Side-chain preferences of an antibody Fv against a STAS/SEC14 domain protein

A phenylalanine on a surface helix is the most distinctive residue of the site considered here, on a STAS/SEC14 domain-containing protein from Alteromonadaceae. Acidic residues share its helix, with further aromatic side chains and a group of polar loop residues nearby. The binder is an antibody Fv, and each variant is built on the best design so far and compared with it. However plausible they seem, all structures and binding effects described here are computed, not measured.

The target sequence is: MVNKIPHGTYTLALQGQMVVCDYAGSFNLAGVEALIRDVLALTQHLPRWVLFQRPEPSAAVTFDAVEPMMNGYLAFQQAGCLAVAIVERSFFVHAGKPYRPAALTLEIRIKPDEDELLLWLQEQLHVK

The starting design is: VH: EVTLKESGPALVKPTQTLTLTCTFSGFSLDTKGVGVGWIRQPPGKALEWLANIYRKDFKIYNPSLKNRLTISKDTSKNQVVLTMTNMDPVDTATYYCARLTGNTFDVWGQGTMVTVSS VL: DIQMTQSPSSLSASVGDRVTITCLASEDVIDELAWYQQKPGKAPKLLIYAADTLESGVPSRFSGSGSGTDYTLTISSLQPEDFATYYCQQSVFLLLTFGGGTKVEIK

This is the structural model for those sequences.
């Protein structure tokens, strides 16, 4: 029987046009889908926005959630997301690369330096 | 019927590279959620996961061994190949390949014993 | 890394006994927990996946339970053919980890 209870913990905060997502623990498919839905709901009235992902070291995903997570970025792009930054703090932050959809053109930047990423996201919001 | 069979050398000298081939039938690695993984078991000891491979070359390695492991597939031959560099006597084990459905190993090969000694 | 602690490491029981084996994870494994049976000289065989789902062809005397970090395999009435070593396995993405195994001996 497929487990339908979402797992994984996260908080979302909207700072102007930037969604800050702090997350931890193991995300199953239902957990990733819930996170995607909540980000889209939080940003539904924003024509342009960026996503800042800040995992705890414990953050992980199940195998079956990897591809849906990457499709989530495509949904974000279609909903006005300009760029995604991920703090390189969890072993799993690079897991989705083989499943990146061809239509996904937004930049996902993964770096350990949180301040560098924050400045980069602010630049993406204010490009001409 | 789903089957997997391991092949490779029974004896390897220290520092050499081990190459193991898993030949499978009855399923495709192009199927979503289906993969092949490698597991080893030293004599009298517990199972240890080594690496998985899925469609589109999605690969996952045991972090403690990732610098020594390479997994690849040849879909035209229904084969998965594992290489492990710098073999040591502590790597003496039975090596299994197994089919993954999702993240569980639902069909296993019979295993092949690899001894590492001078 | 997720550590899996299996207990007991071995046990002896009589035919007909109820046997329980515990698997403790160092982190929530979100029901991504499987149980395998391995008889001497043979490859492991999947018994249970997703914590509580029996693999096809597995006798109904086997059951799995638990959630979060605590999982249990139960054999409701031990049979002579159940002499084996049992392994739990978590499958949170990059770190497929097996427990240390529980050897079940029939008296």
């Amino acid at each position: 029987m497929v487990n339908k209870i979402p797992h994984g913990t996260y908080t979302l905060a909207l700072q102007g046009q930037m969604v800050v997502c702090d997350y931890a623990g193991s995300f199953n498919l239902a957990g990733v889908e819930a996170l995607i839905r909540d980000v889209l709901a939080l940003t539904q009235h924003l024509p342009r926005w960026v996503l800042f992902q800040r995992p705890e070291p414990s953050a992980a995903v199940t195998f079956d959630a990897v591809e849906p997570m990457m499709n989530g970025y495509l949904a974000f792009q279609q909903a006005g997301c300009l760029a995604v930054a991920i703090v390189e703090r969890s072993f799993f932050v690079h897991a989705g690369k083989p499943y990146r959809p061809a239509a996904l053109t937004l930049e996902i930047r993964i770096k350990p330096d949180e301040d560098e990423l924050l400045l980069w996201l602010q630049e993406q919001l204010h490009v001409k | 019927e789903v089957t997997l069979k391991e092949s490779g050398p029974a004896l390897v000298k220290p520092t050499q590279t081990l190459t193991l081939t898993c030949t499978f039938s009855g399923f495709s690695l192009d199927t979503k959620g289906v993969g092949v993984g490698w597991i080893r078991q030293p004599p009298g000891k517990a199972l240890e996961w080594l690496a998985n491979i899925y469609r589109k070359d999605f690969k996952i390695y045991n972090p403690s061994l990732k610098n020594r492991l390479t997994i690849s597939k040849d879909t035209s031959k229904n084969q998965v190949v594992l290489t492990m560099t710098n073999m040591d006597p502590v790597d003496t084990a039975t090596y299994y390949c197994a089919r993954l459905t999702g993240n569980t190993f639902d069909v296993w090969g019979q295993g092949t014993m690899v001894t590492v000694s001078s | 890394d997720i550590q899996m602690t299996q207990s007991p490491s071995s046990l002896s029981a009589s035919v007909g006994d109820r046997v329980t084996i515990t698997c403790l994870a160092s982190e929530d494994v979100i029901d991504e927990l499987a149980w395998y049976q391995q008889k001497p000289g043979k490859a492991p065989k999947l018994l249970i996946y997703a914590a509580d789902t029996l693999e096809s062809g597995v006798p109904s005397r086997f059951s799995g339970s638990g959630s979060g970090t605590d999982y249990t395999l139960t054999i409701s009435s031990l049979q002579p053919e159940d002499f084996a070593t049992y392994y739990c396995q978590q499958s949170v993405f990059l770190l497929l980890t097996f427990g240390g195994g529980t050897k079940v001996e029939i008296k």

Numbering is sequential along each chain and follows no antibody scheme. Binder residues carry the label VH or VL, and unlabelled residues belong to the target. In the starting model, CDR-H2 sets VH Tyr54 against Phe63, VH Lys56 against Tyr99 and VH Phe58 against Pro98 and Tyr99, while VH Arg55 forms a salt bridge with Glu67. VL Ile30 in CDR-L1 lies against His7, Asn28 and Thr62, and VL Phe93 and VL Leu94 in CDR-L3 meet Phe92.

For VH Y54I + VL L94M, predicted binding to the target is lower than that of the starting design. The mutations remove the aromatic ring that rests on Phe63 and replace the branched leucine on Phe92 with a more flexible chain. Either could loosen the hydrophobic packing, but the variant cannot be placed reliably on the target, and the two effects cannot be separated.

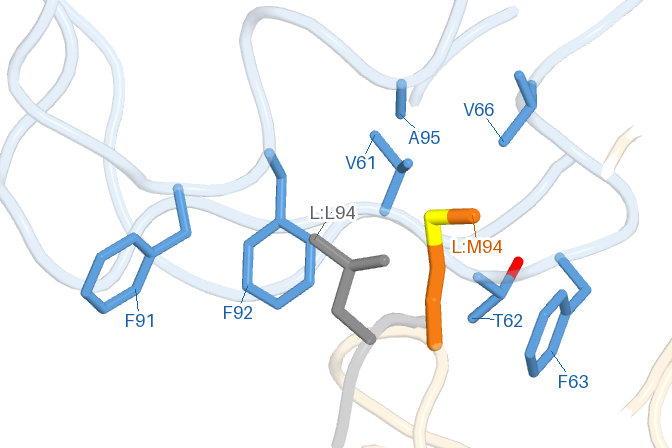
VL L94M is shown near Phe63, Phe91 and Phe92, with the old side chain in gray, the new one in orange and target residues in blue. Dashes in these pictures mark polar contacts in a single prediction; some don't hold up in repeat predictions, and the text doesn't count them.

The VL V92F variant is predicted to be a worse binder than the starting design. The original valine in CDR-L3 only grazes Ser26 and Val61, and the model gives no dependable arrangement for the phenylalanine variant. One reading is that there is too little room for a ring beside these target loops.

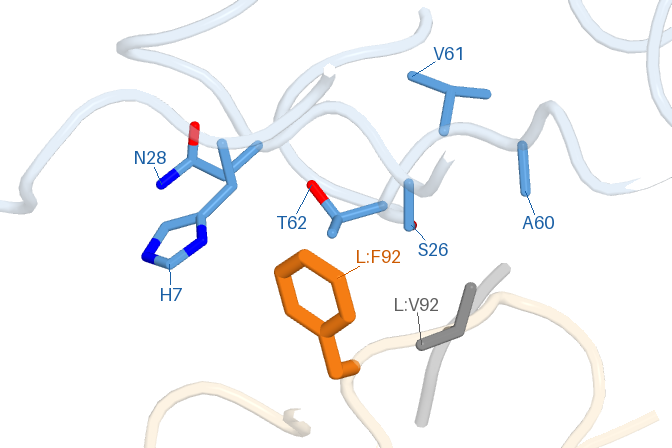
VL V92F is shown with target residues Ser26, Ala60, Val61 and Thr62.

With VH K32S + VH F58M, modelled binding deteriorates relative to the starting design. VH Lys32 in CDR-H1 is in marginal contact with Glu67, whereas VH Phe58 lies against Pro98 and Tyr99. No trustworthy pose emerges, so the cost may come from losing a positive charge near the glutamate, a flat ring against the proline, or both.

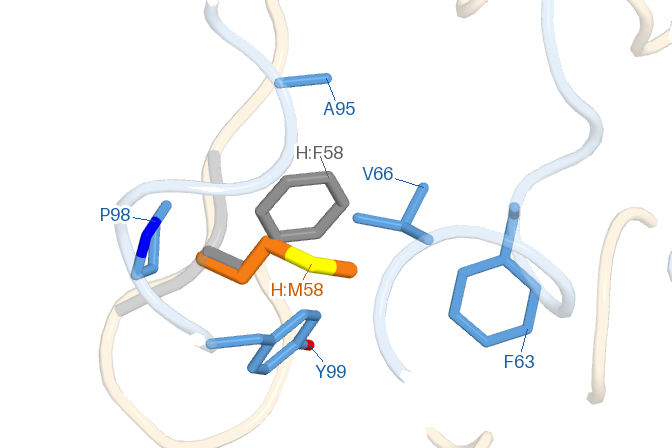
VH F58M is shown near Phe63, Pro98 and Tyr99, with the variant laid onto the earlier design's pose.

For VH F58M + VH F105L, computed binding is also lower. VH Phe105 in CDR-H3 has no persistent contact with the target, so any effect there is probably indirect, and the bound geometry of the variant is uncertain. Both variants carrying VH F58M fare worse, which suggests that Pro98 and Tyr99 prefer an aromatic partner, although the mutation is never tested alone.

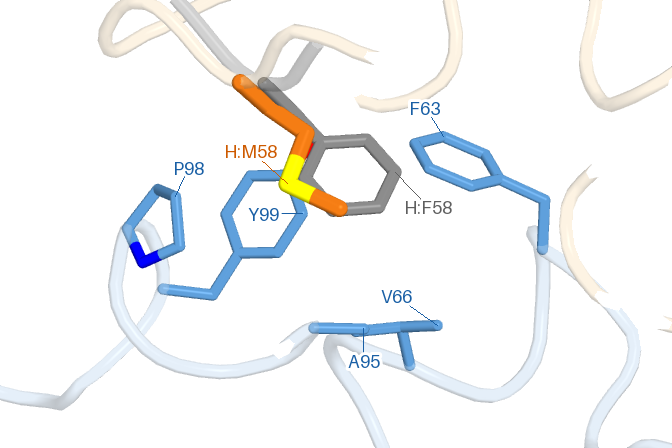
VH F58M is shown with target residues Phe63, Val66, Ala95, Pro98 and Tyr99.

The VL D28S variant is expected to bind less well than the starting design. VL Asp28 sits in CDR-L1 at the rim of the interface, brushing His7 and Ser26. Its carboxylate may favor the histidine or help shape its own loop, but such light contacts, with no reliable pose for the serine variant, do not explain the loss.

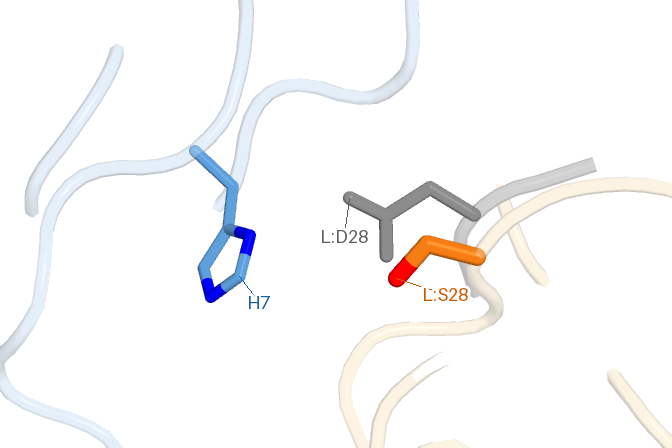
VL D28S is shown beside target residue His7.

With VL D28L + VL D31L, predicted binding again falls below that of the starting design. Both CDR-L1 aspartates become hydrophobic, including VL Asp31, which has no lasting target contact, and the complex is not modelled with confidence. The result is consistent with a preference for aspartate at VL position 28, though the second mutation may contribute.

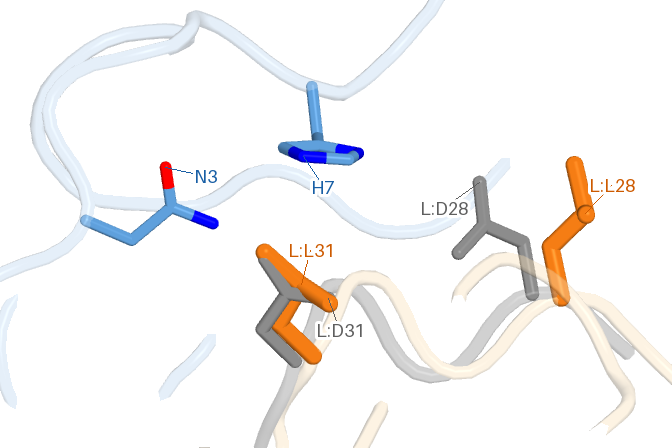
VL D28L + VL D31L is shown near Asn3 and His7, with the variant laid onto the earlier design's pose.

For VH G33N + VL S91G + VL V92A, predicted binding is far higher. In CDR-H1, VH Asn33 packs against Phe63, which the glycine scarcely reached. In CDR-L3, VL Ala92 makes a backbone hydrogen bond to Ser26 in place of the valine's glancing contacts, while VL position 91 has no steady contact before or after. Smaller side chains may let this loop settle closer to the target, which would also fit the poor result of VL V92F. No single mutation can be given the credit, and all three are carried forward in the best design so far.

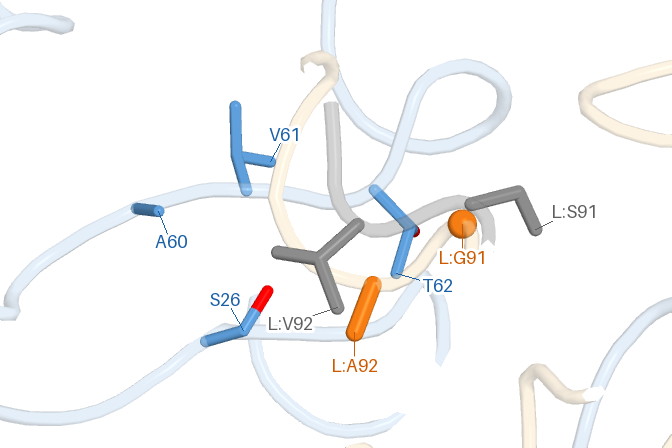
VL S91G + VL V92A is shown with target residues Ser26, Ala60, Val61 and Thr62.

The VL E32Y variant is predicted to be a far worse binder than the best design so far. VL Glu32 in CDR-L1 rests on Thr62. The tyrosine keeps that contact, reaches Val2 and Phe63, and forms a hydrogen bond to Asp64. Elsewhere, VH Lys66 gains contact with Phe91 and VL Ile30 loses its packing on Ser26. These shifts suggest that the bulky ring nudges the Fv out of its preferred seating, and they show that added contacts need not make a better design.

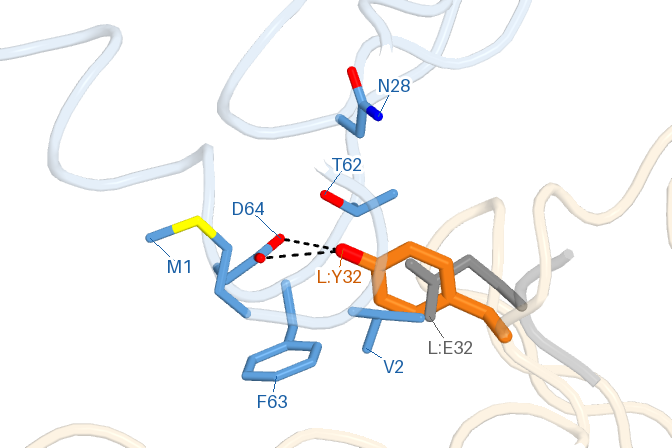
VL E32Y is shown with target residues Val2, Thr62, Phe63 and Asp64.

With VH K56L + VL E27L, modelled binding improves over the best design so far. VH Leu56 lies against Tyr99 as the lysine did, plausibly offering the ring a better nonpolar surface without a charge to desolvate. In CDR-L1, VL Leu27 gives up the glutamate's faint contact with Ser58. VL Ile30 also regains packing on Asn28, while VH Asn33 loses its packing on Phe63. The contribution of each mutation is unresolved, and both are kept.

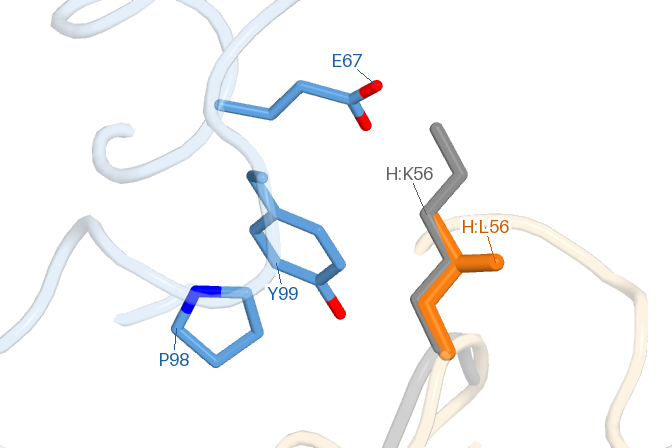
VH K56L is shown with target residues Glu67, Pro98 and Tyr99.

For VL I30Q, computed binding is far lower. The isoleucine fits against His7, Ser26 and Asn28. Glutamine retains His7 and Ser26 and adds a hydrogen bond to the Ser26 backbone, but loses Asn28. Although this patch is polar, it appears to favor a compact, branched hydrophobic group, perhaps because the new hydrogen bond does not repay the cost of removing an amide from water.

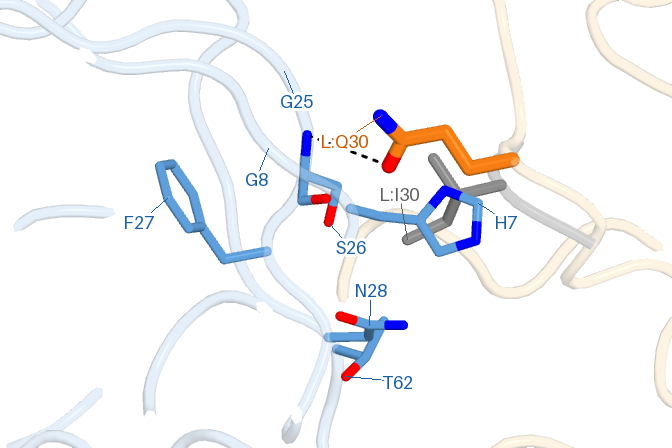
VL I30Q is shown with target residues His7, Ser26, Phe27 and Asn28.

The VL Y49A variant is predicted to bind about as well as the best design so far. Neither tyrosine nor alanine at this framework position holds a stable contact with the target, which probably explains why the ring can be removed with little effect. The mutation is not carried forward.

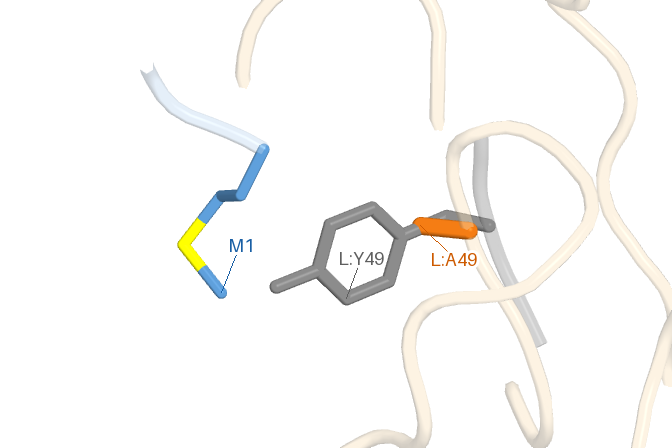
VL Y49A is shown with target residue Met1.

With VL F93N, predicted binding improves over the best design so far. The phenylalanine in CDR-L3 contacts Ser26, Ala60 and Phe92, whereas the asparagine keeps only Phe92. The contacts alone do not account for the gain, although a smaller, polar residue may sit more comfortably beside the Ser26 loop. This mutation is retained.

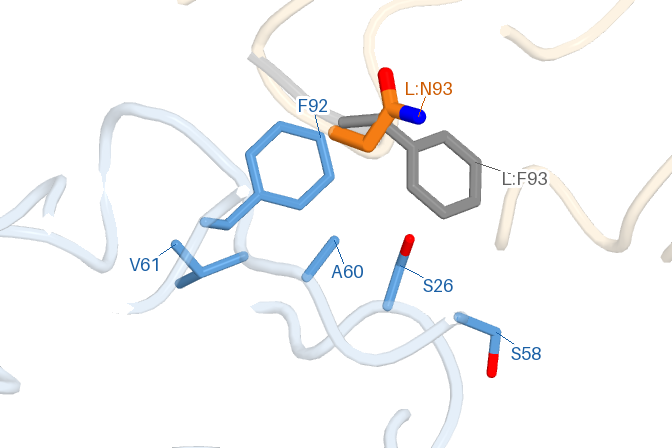
VL F93N is shown with target residues Ser26, Ala60 and Phe92.

For VH R55Y + VL G91H, modelled binding is lower. VH Arg55 pairs with Glu67 and holds Tyr99 through packing and a backbone hydrogen bond. The tyrosine preserves the Tyr99 interactions and packs against Phe63 and Glu67, but exchanges the salt bridge for a hydrogen bond. VL His91, like the glycine, only skims Thr62. Elsewhere, VH Lys32 forms a salt bridge with Glu67, VL Leu94 reaches Val66, and VL Ile30 loses Asn28. The missing arginine charge or the added bulk in CDR-L3 could each be responsible.

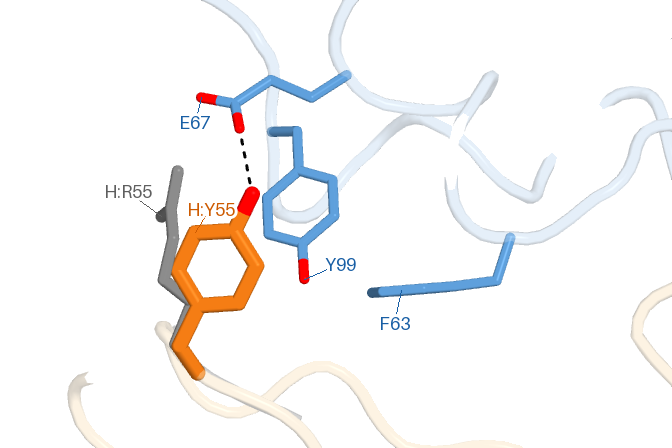
VH R55Y is shown with target residues Phe63, Glu67 and Tyr99.

The VH Y54W + VL G91T variant is expected to be a worse binder than the best design so far. Tryptophan rests on Phe63 as tyrosine did, and VL position 91 stays in marginal contact with Thr62, so the contacts offer no clear cause. Both variants that replace VL Gly91 fare worse, hinting that the loop benefits from glycine's small size or backbone freedom, but each also alters CDR-H2.

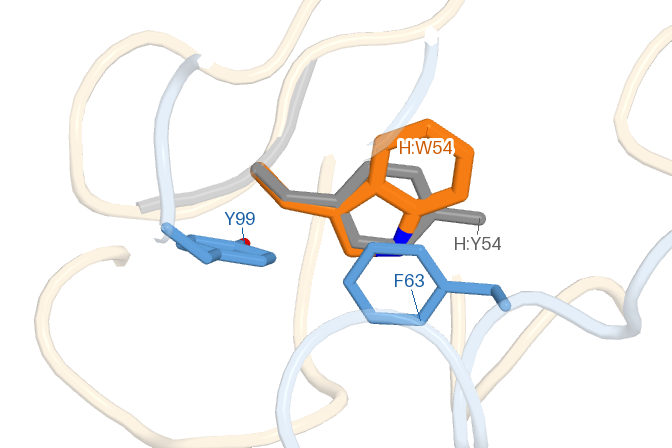
VH Y54W is shown with target residues Phe63 and Tyr99.

The best design overall is the one obtained with VL F93N, and it carries VH G33N + VH K56L + VL E27L + VL S91G + VL V92A + VL F93N. It is predicted to bind far better than the starting design, and its interface is modelled with confidence.

Its sequence is: VH: EVTLKESGPALVKPTQTLTLTCTFSGFSLDTKNVGVGWIRQPPGKALEWLANIYRLDFKIYNPSLKNRLTISKDTSKNQVVLTMTNMDPVDTATYYCARLTGNTFDVWGQGTMVTVSS VL: DIQMTQSPSSLSASVGDRVTITCLASLDVIDELAWYQQKPGKAPKLLIYAADTLESGVPSRFSGSGSGTDYTLTISSLQPEDFATYYCQQGANLLLTFGGGTKVEIK

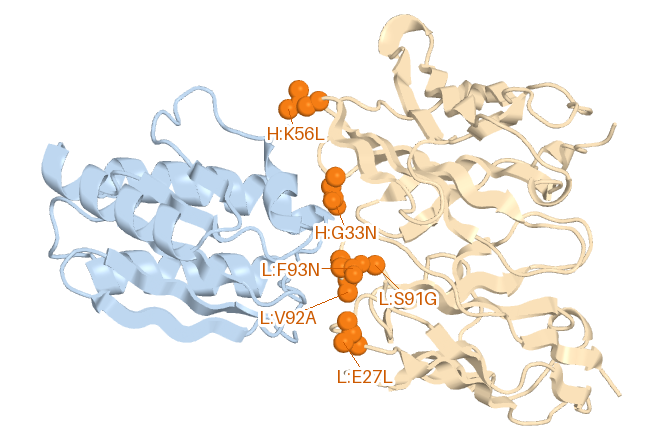
The whole final complex is shown with the target in pale blue, the binder in pale orange and the side chains that differ from the start as orange spheres.

Taken together, the predictions favor a binder that covers the target's aromatic residues with hydrophobic side chains from CDR-H2 and CDR-L3. Phe63 is met by VH Tyr54, VL Leu94 and VH Phe58, whose ring extends across Val66, Ala95, Pro98 and Tyr99. VH Leu56 lies on Tyr99, VL Leu94 also meets Phe92, and VL Leu95 covers Phe91 and Phe92. VH Arg55 supplies a positive charge for Glu67 while also engaging Tyr99. Most of these preferences rest on combined mutations or on the modelled structure alone.

Toward the polar loops, the predictions favor compact residues. Single mutations support isoleucine at VL position 30 against His7, Ser26 and Asn28, glutamate at VL position 32 beside Thr62, aspartate at VL position 28 and asparagine at VL position 93. Glycine and alanine at VL positions 91 and 92 accompany a backbone hydrogen bond to Ser26. The changes to avoid are aromatic rings at VL positions 32, 92 and 93 and glutamine at VL position 30, even where they offer additional contacts or hydrogen bonds.